# Mutating a minibinder against a Maritalea sugar phosphotransferase

The target was a protein-N(Pi)-phosphohistidine--sugar phosphotransferase from Maritalea, or possibly one domain of it. Its binding site centred on a helix with exposed hydrophobic side chains, bordered by charged residues.

Target sequence: MAIIDESFELDFAIDTKSQSRKATFWALGDRIACLRDGSSSDDIAMYIWLRDRLGSVAIGHGVAIPQVVFPMHEKPLLCVTRLNQPVAFGGPMENHQVDLIFAIAGNPRDQGIMLRLIGRCELMAQNRQVLQTLRKASSQPEIEHIFARNNAQLTQYPAAESRKVRA

Starting minibinder, 82 residues: NEEEEKKKKKLFELLKKLKKELKKKVKKEGDDDDDGFEKDVKKMLKEAKKLVKKLVEKGWIEQTPDDFISVIINVDELLKKQ

Backbone model:
């Protein structure tokens, strides 16, 4: 059995109420602030909203990967949220209907971990079978299992990038 | 020196003021996404990016790439550490 990476905490929620991109962001703010001290729900939602205005957090395949950075004391948080009702995410690519969100929250000093989580979520979003499994999941243990299996799969492939020294 | 400390505090206060104005624009209630609103928010973000760049350039804060929004949102905590 693959071991869950303990460098971050995984949270799963099913959002049955949000009908807009803005409502989704404020629901994420509330959830993240509930799980992590160091910022307010409004500031978290504002961060996500501002990042989305600079470039859509929707990445295709019904998936959005918003991120937020604030001075939390605990390890990074990955909030996997499934929307019962697909929500339109805007920007230059209108008609992005999103039903699956990987929200990644962390402290500024954990940027390396957060970047790896973002890349990992992006790779999972390119895998139709993984998305299908995530869309059928109904519990935290199921989501943890899916991530554990895909962490092991990532280690079976050569690293996409080796670390390079930059001047 | 005292002149540089004054400049540093002024930049932080401008950034704090800009966060306050952005917060007014980004209300969670109501639908106010029109062209004028979008233009105002983008202008404020461009100004905030300039302020953060100056802070980084002077070595008064550290910034990883594409992280100026975290500086805006967390400006009160950064100001306390000054």
């Amino acid at each position: 059995m693959a071991i869950i990476d303990e460098s971050f905490e995984l949270d799963f929620a099913i959002d049955t109420k949000s009908q807009s991109r803005k409502a989704t962001f404020w629901a994420l703010g509330d959830r993240i602030a509930c799980l992590r001290d160091g910022s307010s729900s409004d500031d978290i939602a504002m961060y996500i909203w501002l990042r989305d205005r600079l470039g859509s957090v929707a990445i295709g395949h019904g998936v959005a990967i918003p991120q937020v950075v604030f001075p939390m004391h605990e390890k990074p948080l990955l909030c996997v949220t499934r929307l019962n009702q697909p929500v339109a995410f805007g920007g230059p690519m209108e008609n992005h209907q999103v039903d699956l969100i990987f929200a990644i929250a962390g402290n500024p000093r954990d940027q390396g971990i957060m970047l790896r989580l973002i890349g990992r979520c992006e790779l999972m979003a390119q895998n139709r079978q993984v998305l299908q499994t995530l869309r059928k999941a109904s519990s935290q243990p199921e989501i943890e299992h899916i991530f554990a299996r895909n962490n092991a799969q990532l280690t079976q492939y050569p690293a996409a990038e080796s670390r390079k020294v930059r001047a | 020196n005292e002149e540089e400390e004054k400049k540093k505090k002024k930049l932080f206060e401008l950034l704090k003021k800009l966060k306050k104005e952005l917060k007014k624009k980004v209300k969670k209630e109501g639908d106010d996404d029109d062209d004028g609103f979008e233009k105002d928010v983008k202008k404020m973000l461009k100004e905030a990016k300039k302020l953060v760049k100056k802070l980084v350039e002077k070595g008064w804060i550290e910034q990883t790439p594409d992280d100026f929004i975290s500086v805006i949102i967390n400006v009160d905590e950064l100001l306390k550490k000054q």

Target M46, Y47, W49, L50 and L54 formed the hydrophobic surface, with W26 on another helix, and R21, K22, D43 and R53 offered salt bridges. All three binder helices made contact. No binder here was made or tested; structures and binding effects alike were computed. Each variant was built on the running best, initially the starting design, and compared with it.

## V26→E/I69→W

Binder V26, in helix 1, rested on target W26, M46 and W49, while I69, in helix 3, lay against target Y47, L50, R51 and L54. The variant was predicted to bind far worse. In a shifted pose, the glutamate kept target W49 and made a backbone hydrogen bond to K22, but the tryptophan found no steady partner. A charge probably suited the hydrophobic patch poorly, though either mutation could have been responsible.

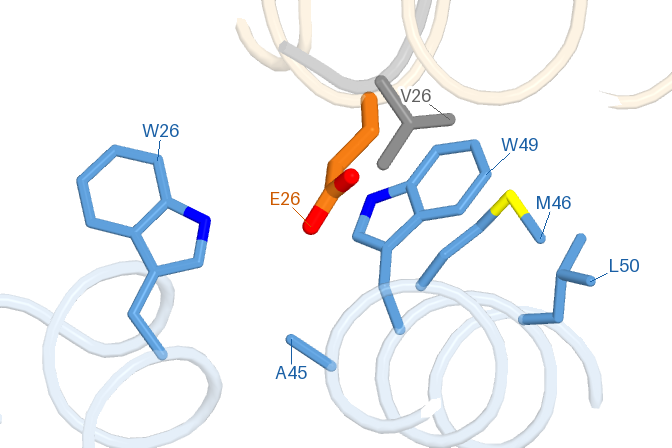
V26→E, with the old side chain gray, the new one orange, and target W26, A45, M46, W49 and L50 blue. In every panel, a dashed line is a polar contact in that particular model; some don't hold up in repeat predictions, and the text doesn't count them.

## F68→Y/N74→M

In binder helix 3, F68 contacted target L54, and N74 grazed target V69, F70 and P71. The calculation strongly disfavored this pair. Tyrosine still reached L54, but methionine had no stable contact, and the binder moved, taking its I69 off target Y47 and L54. That lost packing may explain the cost.

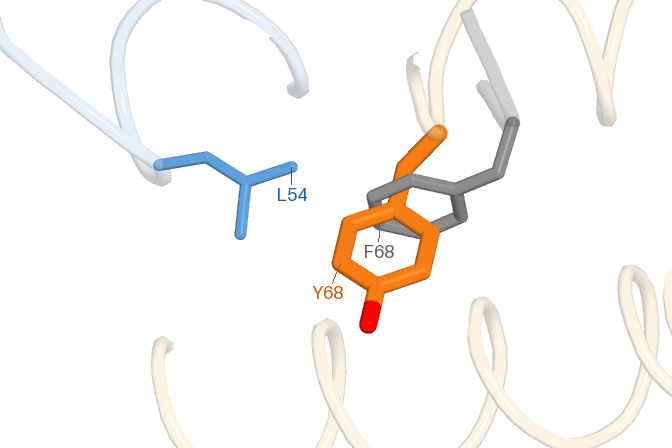
F68→Y beside target L54.

## L45→A/I69→Q

Binder L45, in helix 2, shared target L50 and L54 with binder I69, which also covered target Y47 and R51. Replacing both was computed to be highly unfavorable. Neither new residue held a contact, and the pose changed. Shortening one side chain and making the other polar probably stripped too much cover from the target's leucines.

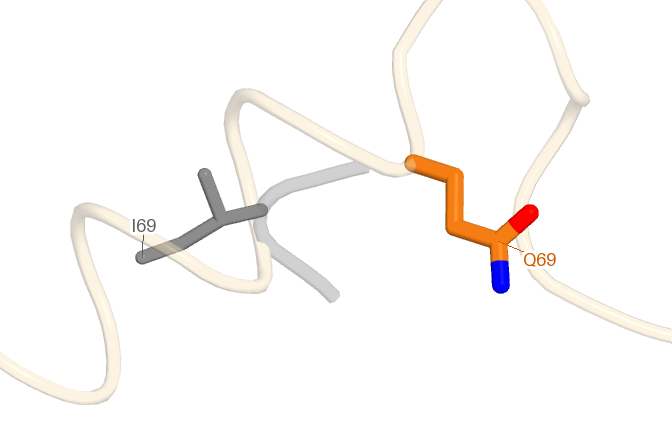
I69→Q, with the old binder laid onto the new pose and no target residue near enough to draw.

## E38→A/L45→M

In binder helix 2, E38 formed a salt bridge with target R53, and L45 sat on target L50 and L54. Predicted binding was about the same, so the starting design stayed. Methionine preserved both leucine contacts, while alanine gave up R53. Either the salt bridge mattered little, or new backbone hydrogen bonds to target K22 compensated.

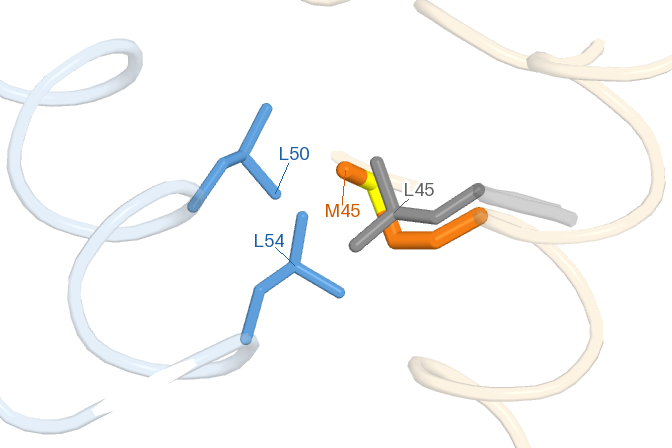
L45→M with target L50 and L54.

## F68→Y/N74→Q

These mutations revisited binder F68, on target L54, and binder N74, at the edge of target V69, F70 and P71. The variant was predicted to bind much worse. Tyrosine retained L54, glutamine engaged nothing steadily, and a shift again pulled binder I69 off target L54. The shared tyrosine was a suspect, but both variants also removed the asparagine.

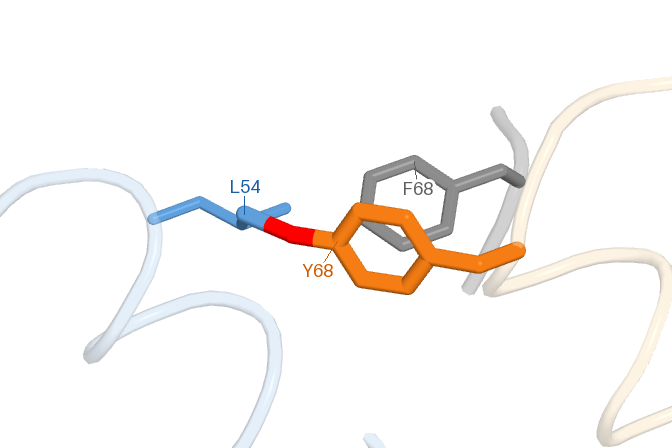
F68→Y next to target L54.

## D33→E/L45→K

Binder loop residue D33 paired with target R21, and binder L45 covered target L50 and L54. The calculation was essentially indifferent, and neither mutation was kept. The longer glutamate bridged both target R21 and R53, while lysine only brushed L54. A gain may have offset a loss, or the binder's leucine may have contributed little in this pose.

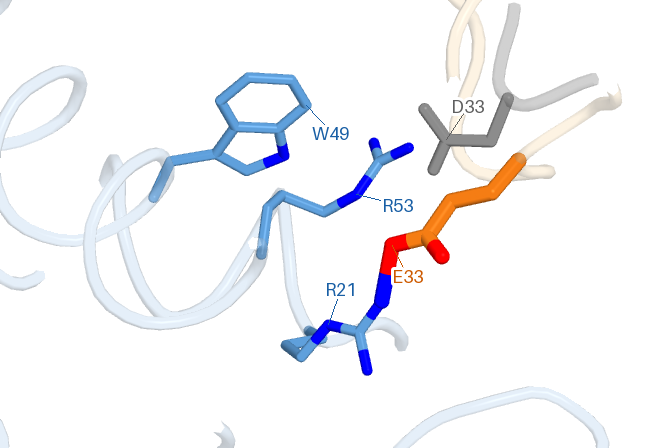
D33→E with target R21, W49 and R53.

## D67→E/E77→G

In binder helix 3, D67 lightly touched target Y47, and E77 had no steady partner. The mutations were computed to be very unfavorable. The binder repositioned, bringing its new glutamate against target Q67 and losing helix 1 contacts with target K22 and W26. The original contacts did not explain so large an effect; glycine may have destabilized the helix.

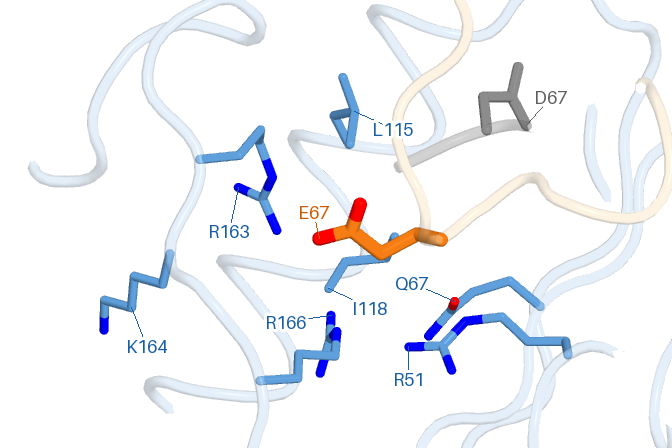
D67→E, with the old binder overlaid on the new pose, among target R51, Q67, L115, I118, R163, K164 and R166.

## L22→F/E38→W

Binder L22, in helix 1, skimmed target M46 and L50, and binder E38 paired with target R53. This variant was strongly disfavored by the calculation. Phenylalanine lay against target M46, W49 and L50, and tryptophan against W49 and R53. However, the pose shifted, and binder K27, K28 and V41 lost contacts. The two large rings may have gained their places by displacing existing interactions.

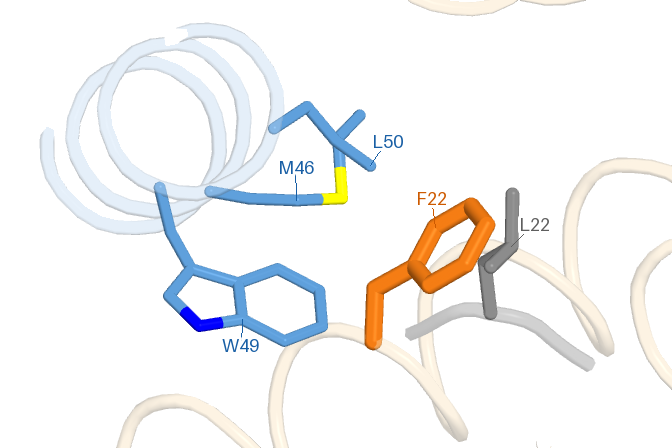
L22→F with target M46, W49 and L50.

## V26→F/I73→V

Binder V26 touched target W26, M46 and W49, and I73, in helix 3, touched target D43, M46 and Y47. The variant was predicted to bind better and became the running best. Phenylalanine kept the old partners, added target K22 and A45, and made a backbone hydrogen bond to K22. Binder V73 let go of target M46. The ring plausibly filled the hydrophobic patch more completely, although its effect was not isolated.

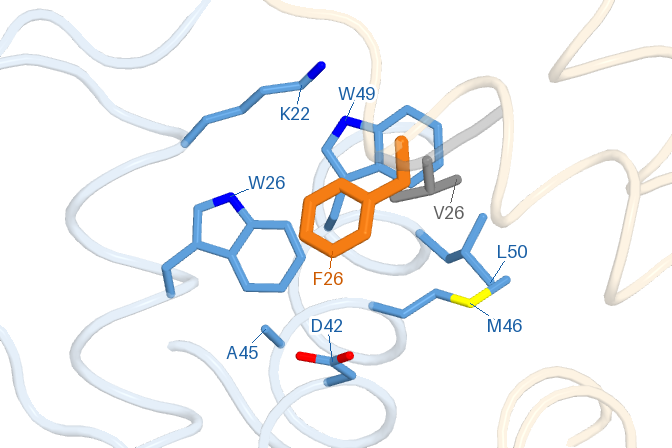
V26→F among target K22, W26, D42, A45, M46, W49 and L50.

## E38→M/L45→W

Binder E38 still bridged to target R53, and binder L45 still rested on target L50 and L54. The calculation favored this pair, which joined F26 and V73 in the running best. Methionine lay along R53, and tryptophan covered both leucines. The pose also changed: binder K19 and D67 gained hydrogen bonds to target Y47 and S39, respectively, while binder F68 left target L54 and binder I69 left Y47. The benefit could have come from broader nonpolar packing, the rearrangement, or both.

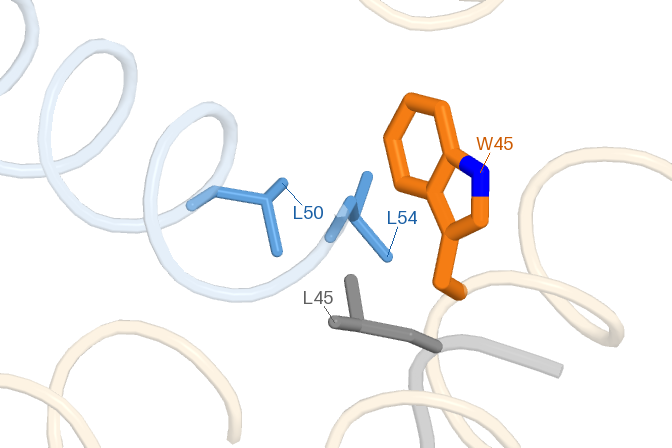
L45→W with target L50 and L54.

## W45→M/S70→A

Binder W45 covered target L50 and L54, while S70, in helix 3, grazed target V69, F70, P71 and P108. The variant was predicted to bind far worse. Both replacements made only glancing contacts, and the binder moved, breaking its K19 hydrogen bond to target Y47. Methionine had been tolerated earlier in place of leucine, so the newer pose may have depended on tryptophan's bulk, or on the serine.

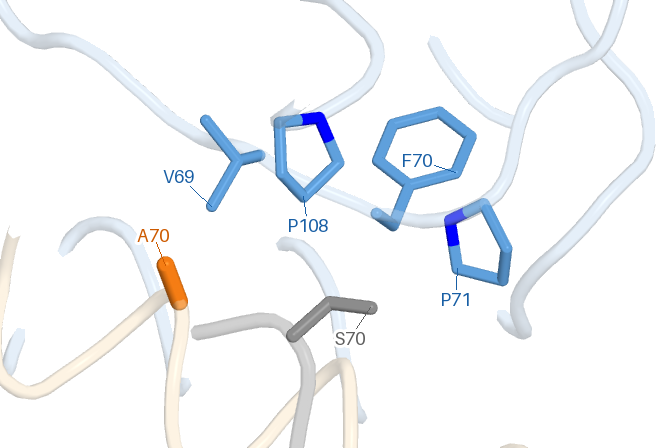
S70→A near target V69, F70, P71 and P108.

## D67→F/F68→W

Binder D67 now hydrogen-bonded to target S39 and Y47, despite the like charge of nearby D43. Binder F68 held target Y47 through packing and a backbone hydrogen bond. Mutating both was computed to be strongly unfavorable. The overall pose held, but phenylalanine had no steady contact and tryptophan scarcely reached Y47. Losing those hydrogen bonds probably outweighed any relief of charge repulsion.

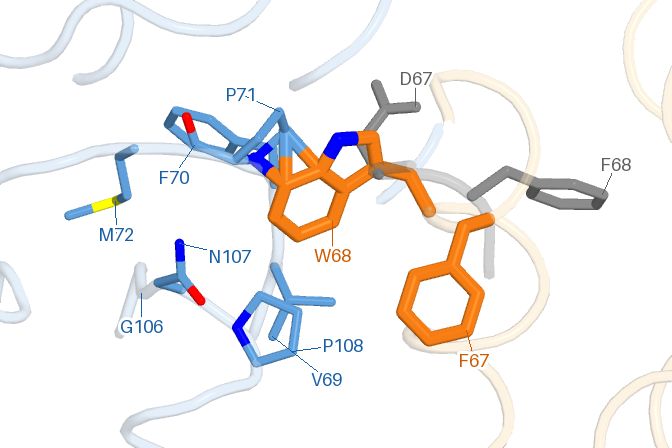
D67→F/F68→W, with the old binder overlaid on the new pose, near target V69, F70, P71, M72, G106, N107 and P108.

## D67→F/N74→F

Binder D67 bonded to target S39 and Y47, and binder N74 leaned on target V69 and P108. The calculation heavily disfavored the variant. Binder F67 met target Y47, V69, F70 and P71, and binder F74 met target V69, Q111 and M114. This packing apparently could not replace the hydrogen bonds lost from binder D67 and K19.

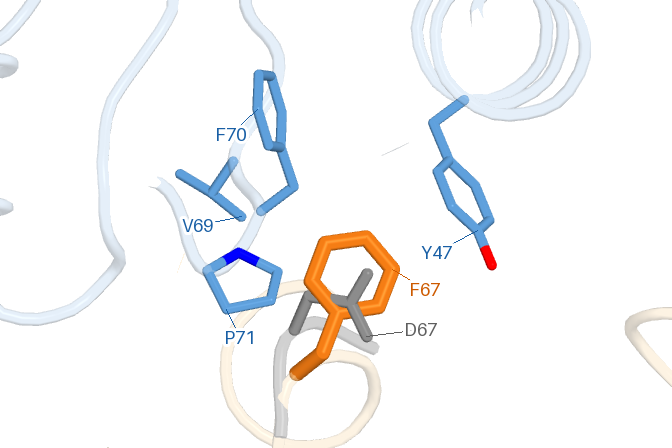
D67→F, with the old binder laid onto the new pose, beside target Y47, V69, F70 and P71.

## N74→D/L78→V

In binder helix 3, N74 contacted target V69 and P108, and L78 brushed target Q67, V69, L115 and I118. The result was predicted to bind much worse. Neither replacement kept a steady contact, and the shifted pose lost hydrogen bonds to target S39 and Y47. A charge facing nonpolar residues, a shorter side chain, or both may have unseated the helix.

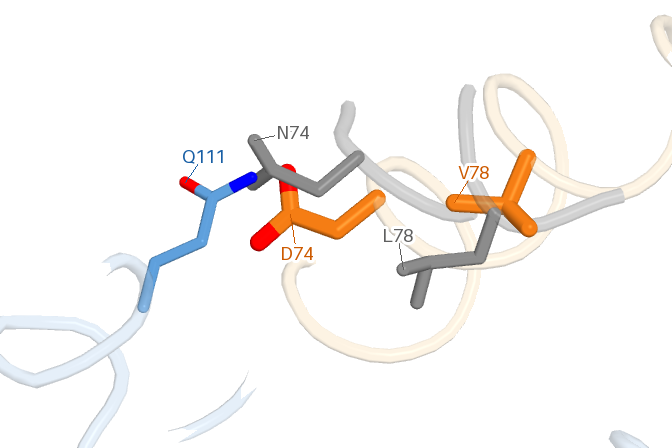
N74→D/L78→V, with the old binder overlaid on the new pose and target Q111 drawn.

## F26→V/L79→E

Binder F26 spanned target K22, W26, A45, M46 and W49, while L79, in helix 3, lay on target R51 and L54. These mutations were computed to be highly unfavorable. Valine retreated to target W26, M46 and W49, and the pose shifted. Glutamate found no steady partner, even in positively charged R51. Reduced packing at both positions was the likely cause.

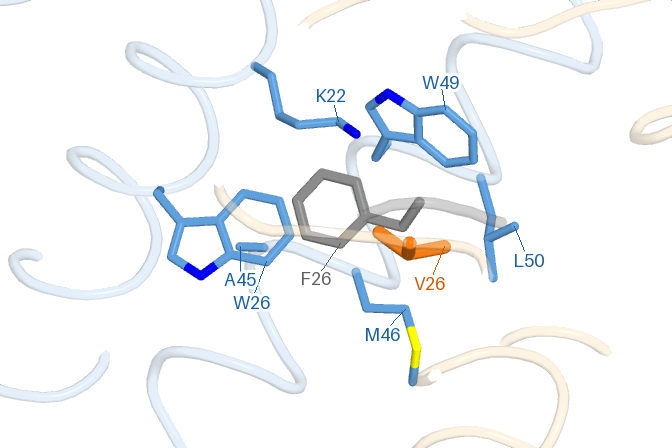
F26→V with target K22, W26, A45, M46, W49 and L50.

## K19→I/K27→F

In binder helix 1, K19 formed a salt bridge with target D43 and a hydrogen bond with Y47. Binder K27 touched target W26 and made a backbone hydrogen bond to K22. The pair was strongly disfavored by the calculation. The binder moved, leaving isoleucine without a stable contact and phenylalanine against target D42. The lost polar links had probably helped to position helix 1.

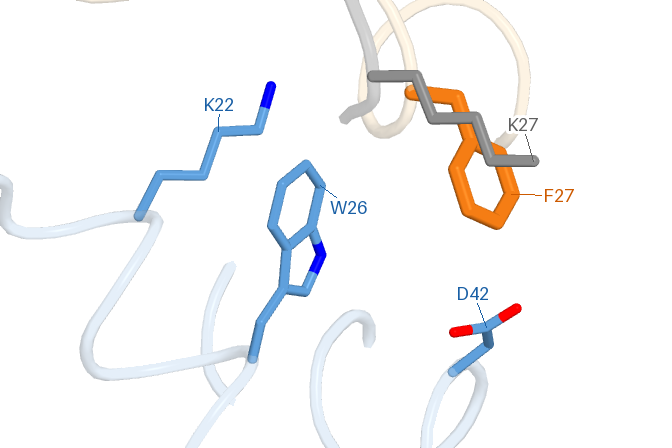
K27→F with target K22, W26 and D42.

## The final design

The overall best carried V26→F/E38→M/L45→W/I73→V. It was predicted to bind far better than the start, and its interface was modelled with confidence.

Final sequence: NEEEEKKKKKLFELLKKLKKELKKKFKKEGDDDDDGFMKDVKKMWKEAKKLVKKLVEKGWIEQTPDDFISVIVNVDELLKKQ

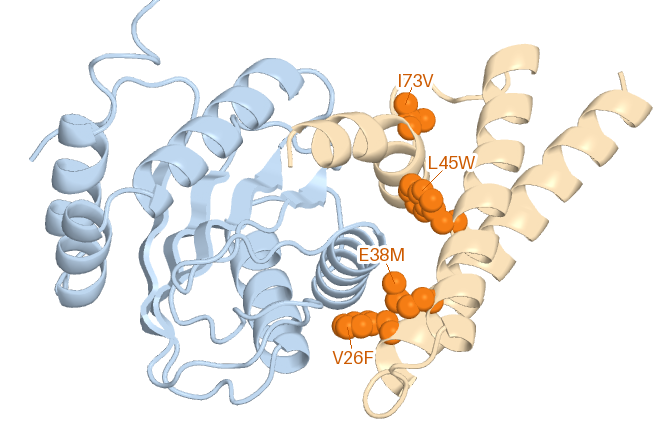
The final complex, with the target pale blue, the binder pale orange, and the side chains of V26→F/E38→M/L45→W/I73→V as orange spheres.

## What this target wants from a binder

The predictions favored aromatic side chains at two binder positions: phenylalanine at 26, over target W26, M46 and W49, and tryptophan at 45, over target L50 and L54. Binder V73 and M38 arrived alongside them, so the credit remained shared. Hydrophobic binder F37 and V41 supported the contact with target W49, and binder L79 covered target R51 and L54. Position 38 did not appear to need a charge.

Around this core, the calculation favored keeping polar binder residues: K19 and K23 facing target D43, D67 bonding to target S39 and Y47, and the neutral N74 beside target V69.

It disfavored variants that put glutamate at binder packing positions 26 or 79, introduced glycine into helix 3, or replaced F68 or N74. Bulk alone was no guide: variants with new rings at binder 22, 27, 38, 67, 69 or 74 were all predicted to bind far worse, even when those rings found contacts. The predictions favored fuller coverage of the hydrophobic surface, with the surrounding hydrogen bonds kept intact.